The target is an SGNH/GDSL hydrolase family protein from Chitinilyticum. Its binding site spans helices and loops, mixing acidic side chains with nonpolar patches.

Target sequence: MEILDSGATRRCVALLGDSIFDNASYVPGQPAVIEQLQVSLPEPWQGLLLAVDGAVTRDVQVQLQHLPEEVSHVVISSGGNDALQCLYLLGDRVNTIGEALTQLQWHIRQPFRRTYRDMLLQAKYTGRPVTVCTIYNKIPDLGLAEQAALALFNEIILEEAASLHIPVLDLRVICDEADDYSEVSTIEPSARGGQKIVDAIVTSLLSEPDHHQYSIA

Starting design, a 64-residue minibinder: MRRSPEEIERFEKKFEIRREFLRELMKELDEEDDGDDPEVRRIRRRHVRQLMAFFPYRFRRFLR

Backbone model:
């Protein structure tokens, strides 16, 4: 084992965000994402769970404020609970489709973009490599209107990540089957979906250039 | 989109299972005092309350 400087040369990936990572309550009798990650990571990698079931994007800023020194890499899943807080608005009455789109834009786009960008800037300023996730959209029984509204959040996530050159794990394509979602709460990953997410995380970490050769930035 | 009586009954049963699960989860969060950070517990309770309100809304949308 080589002894390396802290930062990008350490081997500790922290999962920040929400119940996509903190899913133990929704997979009783099966491994949670963090357990799957710890089994799937090769030595000397460690996984650390900082995500909290139910967190919104603003809550991730608190998780970032308490990021342990040993963390070398950060993966963030947030936005799903922000979207959940807004989706009941789809019951509001409007006179026209244009009016509906305008109201969704007013309630969603500017507030969420501001909050998400603030979180990403804070994450980037930690100096650790950051990867973010989209919000998966193949949840069983999710209606077409709910899917359309969710796309507004994902457009923001993708645009903000692109503008800051932050890699994205696209859970929309990773969690592509009904069995990837928990039976007791379908907006949470099942053990099967969790393993797919973990596999994508591990692949991302191991595909990086040989960082044993890099100086600390 | 025409829901059959069998589809409606299956969804009702899944809804009841989820509702009972969420009640038990909220009960555990209300009674547990194992040193969890109060802020973490607050966030989890908020989420369970949202799920308990959200699934009746989804069921009504399923029926149309």
């Amino acid at each position: 084992m080589e002894i390396l400087d802290s930062g990008a040369t350490r081997r500790c990936v922290a999962l920040l965000g929400d119940s996509i990572f903190d899913n133990a309550s929704y997979v009783p009798g099966q491994p949670a994402v963090i357990e799957q990650l710890q089994v799937s990571l090769p030595e000397p990698w460690q996984g650390l769970l900082l995500a909290v079931d139910g967190a919104v994007t603003r809550d991730v800023q608190v998780q970032l404020q308490h990021l342990p020194e040993e963390v070398s890499h950060v993966v963030i899943s947030s936005g799903g609970n922000d979207a959940l807080q807004c989706l009941y608005l789809l019951g509001d009455r409007v006179n026209t489709i244009g009016e509906a789109l305008t109201q969704l834009q007013w309630h969603i786009r500017q507030p969420f973009r501001r909050t998400y960008r603030d979180m990403l800037l804070q994450a980037k300023y930690t100096g650790r490599p950051v990867t973010v996730c989209t919000i998966y959209n193949k949840i069983p029984d999710l209606g077409l209107a709910e899917q359309a509204a969710l796309a507004l959040f994902n457009e923001i996530i993708l645009e903000e990540a692109a503008s800051l050159h932050i890699p994205v794990l696209d859970l929309r394509v990773i969690c592509d089957e009904a069995d990837d979602y928990s039976e007791v709460s379908t907006i949470e990953p099942s053990a099967r979906g969790g393993q797919k997410i973990v596999d994508a995380i591990v692949t991302s970490l191991l595909s990086e250039p040989d960082h044993h050769q890099y100086s600390i930035a | 989109m025409r829901r059959s009586p069998e589809e409606i009954e299956r969804f009702e049963k899944k809804f009841e299972i989820r509702r009972e699960f969420l009640r038990e989860l909220m009960k555990e969060l209300d009674e547990e005092d194992d040193g969890d950070d109060p802020e973490v517990r607050r966030i989890r309770r908020r989420h369970v309350r949202q799920l308990m309100a959200f699934f009746p809304y989804r069921f009504r949308r399923f029926l149309r």

Every structure and outcome here is a model's prediction, and nothing has been measured in an assay.

The binder's first helix lies against target S25, Y26, D141, E183 and V184. Its second helix runs past the target's V52 to A55 loop, the nonpolar L84 and I187, and the acidic D22, D59, E146 and E188. Mutations are always in the binder, and each variant is compared with the parent sequence, the best design so far.

What happens with R18L+R44H, which replaces an arginine on each helix? The variant scores below the parent sequence and is set aside. Binder R18 hydrogen-bonds to the backbone of target E183 and rests on V184, while binder R44 forms a salt bridge with target D22 and lies against D53. Leucine cannot make that hydrogen bond and histidine is mostly uncharged, but the model cannot place the variant reliably, and either mutation could be responsible.

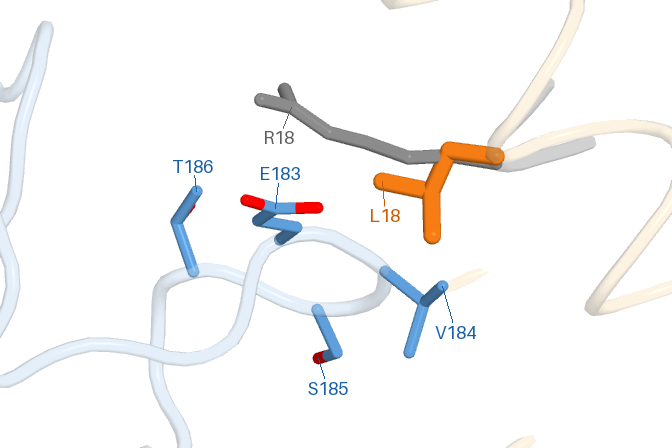
R18L is overlaid on the parent's pose near target E183 and V184, with the old side chain gray, the new one orange and target residues blue. Dashes in these pictures mark polar contacts in a single prediction; the discussion ignores those that don't recur across predictions.

How does R18Q+Q50D fare? It is a predicted gain, and both mutations are carried forward. Binder Q18 preserves the arginine's contacts with target E183 and V184, so these need no positive charge. On the second helix, position 50 trades contact with target L84 for a hydrogen bond to Q85. Elsewhere, binder K14 gains a salt bridge to target D141, whose backbone loses its hydrogen bond from binder R58. The credit belongs to the pair, since neither mutation is tested alone.

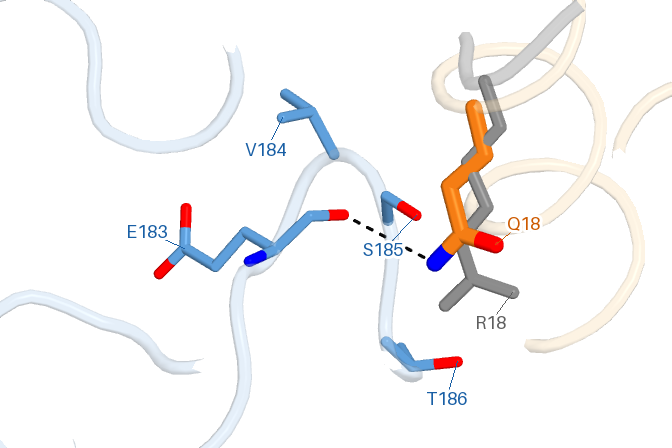
R18Q is shown beside target E183, V184, S185 and T186.

What does H47K do in the middle of the second helix? It is predicted to improve binding and joins the parent sequence. The histidine hydrogen-bonds to target D53 and E188. Lysine forms salt bridges with both, adds a hydrogen bond to target S19 and stays against G54, although binder Y57 stops resting on target E146. A full positive charge on a flexible side chain probably suits this acidic spot better than a largely neutral ring.

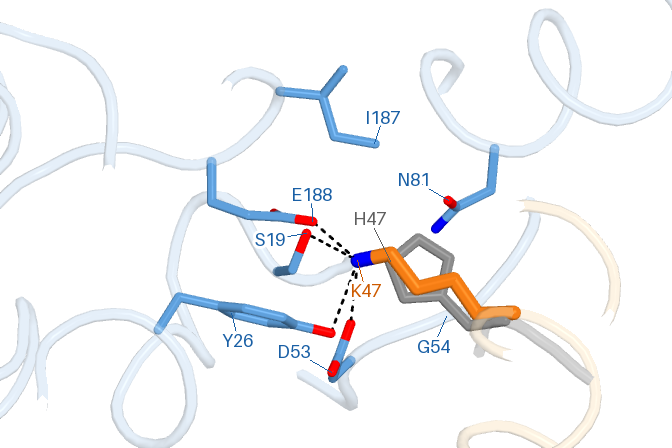
H47K is shown among target S19, D53, G54 and E188.

And if R44Y puts an aromatic ring one turn away? The variant scores far below the parent sequence, so R44 stays. Tyrosine still touches target D53 and finds a hydrogen bond to S25, but the salt bridge to D22 is gone. Binder L25 also loses target Y26, and binder Y57 loses target L87. A neutral hydrogen bond seems a poor substitute for positive charge beside these aspartates.

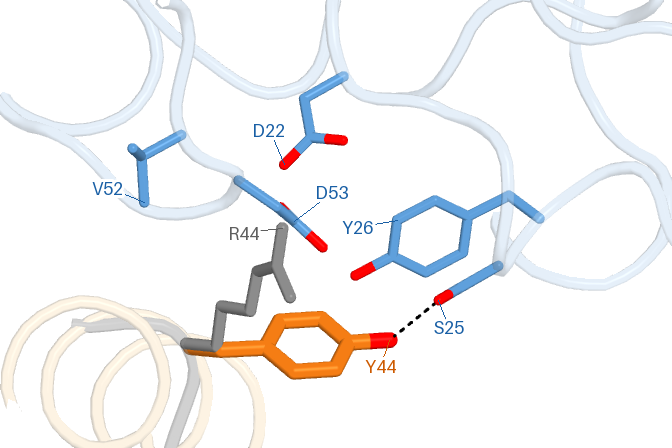
R44Y is shown with target D22, S25, Y26 and D53.

What comes of L25R+R58L, which adds an arginine to the first helix and removes one from the second? By the model, this variant is more likely to bind, and it becomes the parent sequence. Binder L25 lies against target S25 and Y26, whereas R25 touches S25 and hydrogen-bonds to it. Position 58 gives up a hydrogen bond to target T186, its leucine only grazing D141 and L142. Binder F55 now meets target S185, and binder Y57 settles back against target E146. This comparison alone cannot separate the mutations.

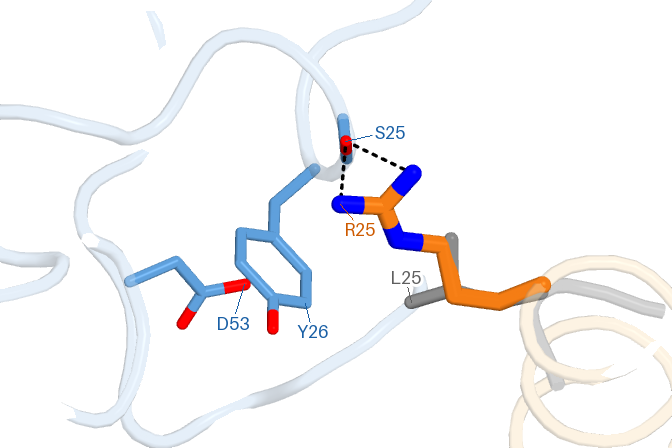
L25R is shown near target S25, Y26 and D53.

What if R25L restores the leucine while L58 remains? The result is a predicted loss, and R25 is retained. Leucine touches target Y26 but gives up the contact and hydrogen bond with S25. This isolates position 25: arginine contributes in its own right, plausibly because its polar tip can engage the serine.

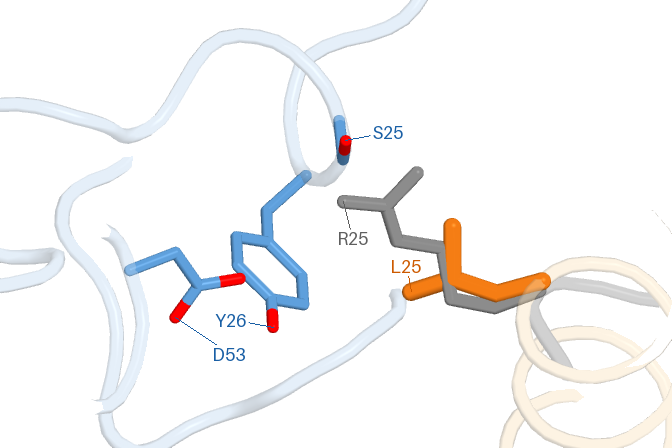
R25L is shown near target S25, Y26 and D53.

Does F11M, early in the first helix, change the prediction? It scores about level with the parent sequence and is not adopted. Methionine leans on target D141 as phenylalanine does, suggesting that this contact needs no aromatic ring.

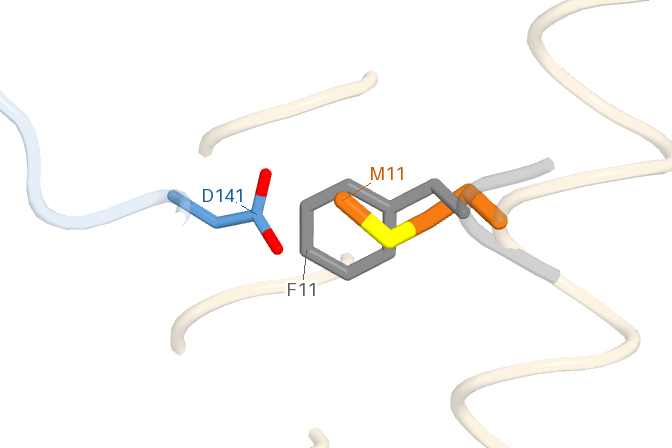
F11M is shown beside target D141.

What about F11M+R44K? Predicted binding is essentially unchanged, and the parent sequence stands. Binder M11 again touches target D141. Binder K44 lies along target V52 and D53 without the arginine's salt bridge to D22. That particular bridge therefore appears dispensable, and what distinguishes lysine from tyrosine may be that it keeps positive charge near the acidic patch.

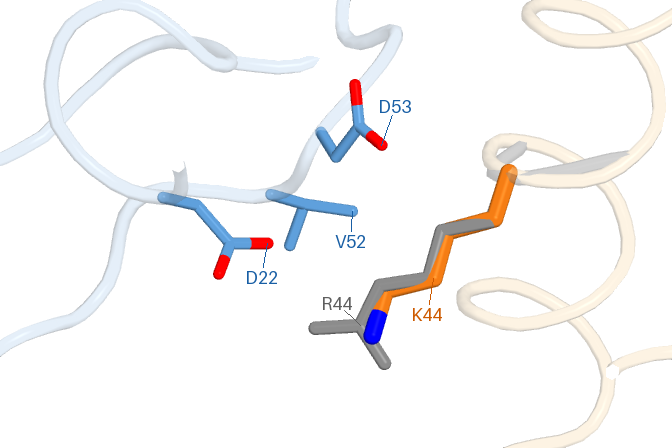
R44K is shown with target D22, V52 and D53.

How does the model respond to R61K, near the binder's C-terminus? It predicts no real change, so R61 remains. Either side chain forms a salt bridge with target E146, which suggests that their shared charge matters more than their shape.

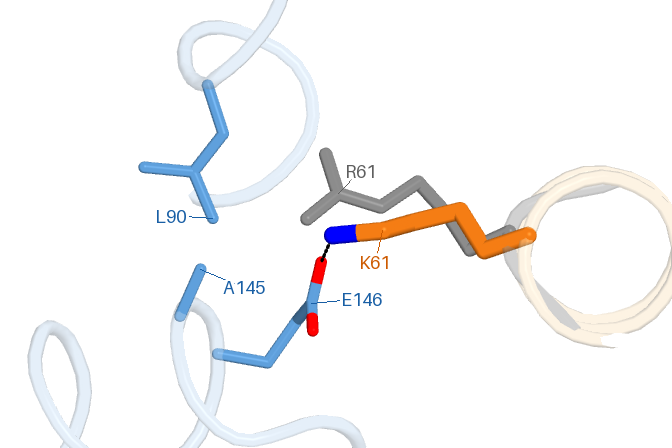
R61K is shown near target L90, A145 and E146.

And the same exchange earlier in the second helix, R41K? The variant scores about the same as the parent sequence and is not kept. Neither residue makes lasting contact with the target, so there is probably little for this conservative mutation to alter.

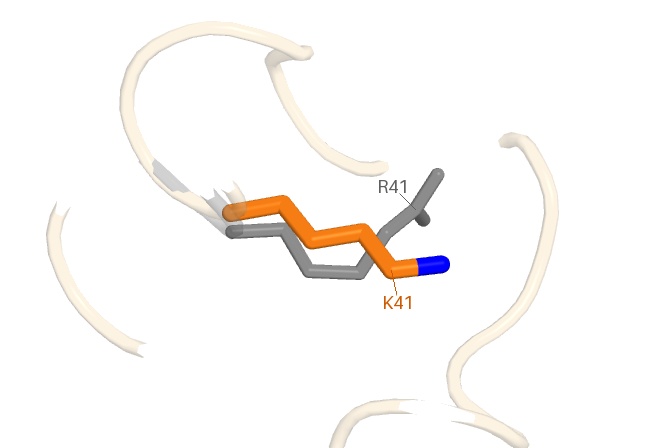
R41K is shown with no target residue close enough to draw.

Where does Q18V+R44Y land? It is a large predicted loss and is discarded. In the parent sequence, binder Q18 rests on target V184, and binder R44 engages target D22 and D53. The model finds no dependable arrangement for the variant, so its contacts are unknown. R44Y scores poorly alone and may account for much of the loss, leaving the effect of valine unresolved.

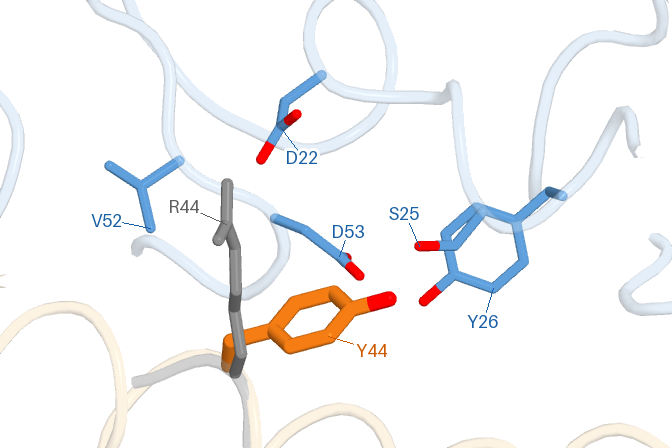
R44Y is overlaid on the parent's pose near target D22, S25 and D53.

What follows from the neighbouring mutations R61K+F62Y? By the model, binding is about as likely as before, and neither is carried forward. Binder K61 lies against target E146 and preserves the salt bridge. Position 62 has no persistent target contact with either ring, so the added hydroxyl apparently finds no partner there.

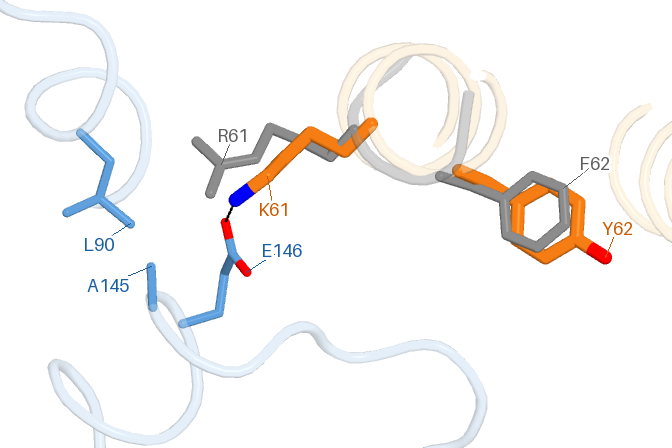
R61K+F62Y is shown with target L90, A145 and E146.

What is the effect of R46K+D50S, a turn apart on the second helix? The variant roughly ties with the parent sequence, which stays. Binder R46 hydrogen-bonds to the backbone of target G54 and forms a salt bridge with D59, whereas K46 merely brushes target Q85. Binder S50 keeps contact with target L84 but lacks the hydrogen bond to Q85, and binder I43 loses touch with target D59. The contacts do not explain why these losses cost so little.

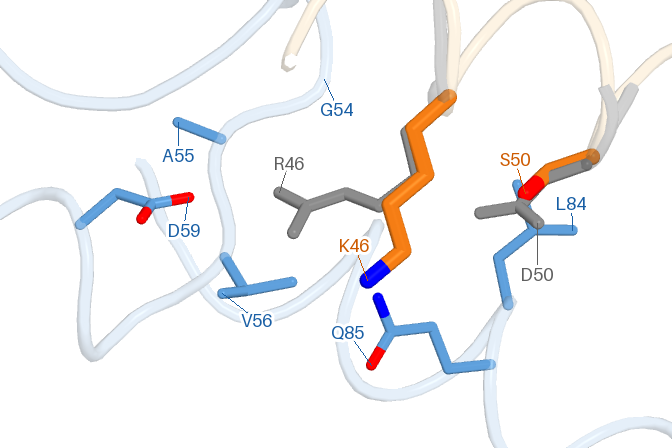
R46K+D50S is shown among target G54, D59, L84 and Q85.

Suppose V40R+K47I moves a positive charge along that helix: what then? The variant is far less likely to bind, by the model, and is dropped. Binder R40 touches target V52 just as valine does. Binder I47 sits against target D53 and G54, without the lysine's salt bridges to D53 and E188 or its hydrogen bond to S19. Binder D50 also loses contact with target L84. A nonpolar side chain among carboxylates is the likelier cause, though V40R may contribute.

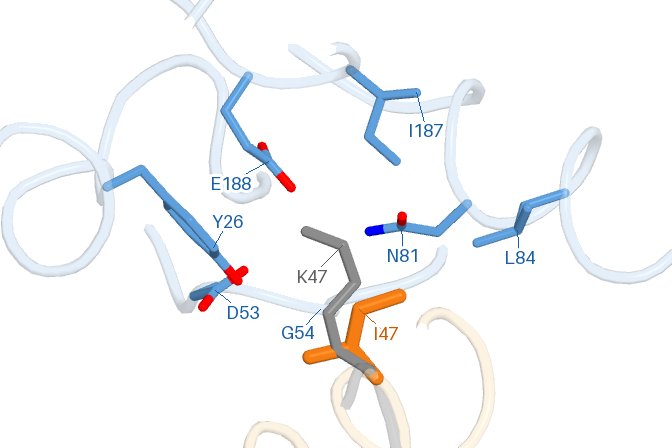
K47I is shown among target D53, G54, L84 and E188.

How does F11R+R44Q compare? It is predicted to impair binding, and the parent sequence is kept. Binder R11 turns a simple contact with target D141 into a salt bridge, while binder Q44 retains target D53 but loses the bridge to D22. On the first helix, binder F15 gains contact with target D141, and binder Q18 hydrogen-bonds to target T186. Meanwhile binder F21, F54 and F55 lose contact with target S25, L84 and S185, respectively. The new interactions may fail to offset the lost packing and the missing charge at 44, but neither mutation is isolated.

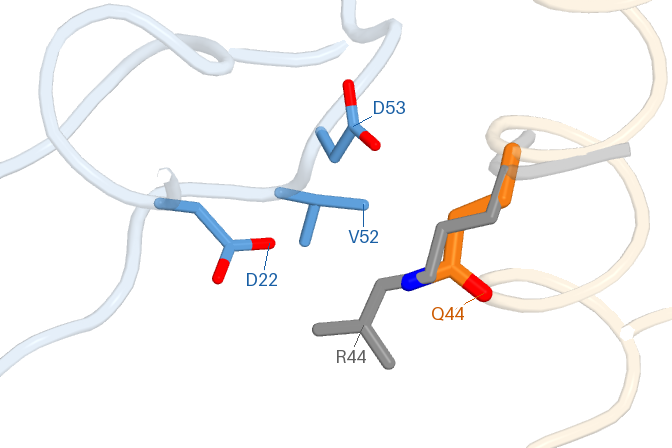
R44Q is shown with target D22, V52 and D53.

The best design overall is R18Q+L25R+H47K+Q50D+R58L. It scores far above the starting design, and the model is confident of its interface.

Final sequence: MRRSPEEIERFEKKFEIQREFLRERMKELDEEDDGDDPEVRRIRRRKVRDLMAFFPYLFRRFLR

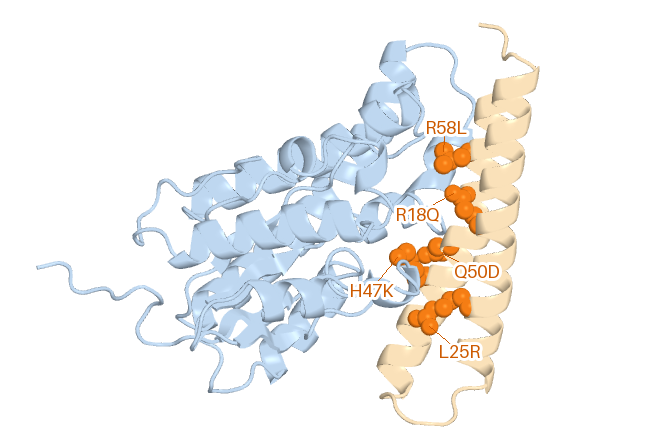
The final complex is shown with the target pale blue, the binder pale orange and the side chains that differ from the start as orange spheres.

What, then, does this target want from a binder? The predictions chiefly favor positive charge facing its acidic loops: lysine at binder position 47, reaching target D53 and E188, and arginine or lysine at 44, near target D22 and D53. They also prefer arginine to leucine at binder position 25, beside target S25. Binder Q18 and D50 are supported only as a pair, and L58 has no demonstrated benefit of its own.

Around these positions, the modelled interface uses nonpolar side chains, with binder I17 and F21 on target V184, binder V40 and I43 on target V52, and binder L51 and F54 on target I187, though none is tested alone. Binder K14 and R61 add salt bridges to target D141 and E146. The predictions tolerate methionine at binder position 11, conservative changes at 41, 61 and 62, and R46K+D50S. What they disfavor most consistently is an uncharged side chain at 44 or 47, even when new contacts appear elsewhere.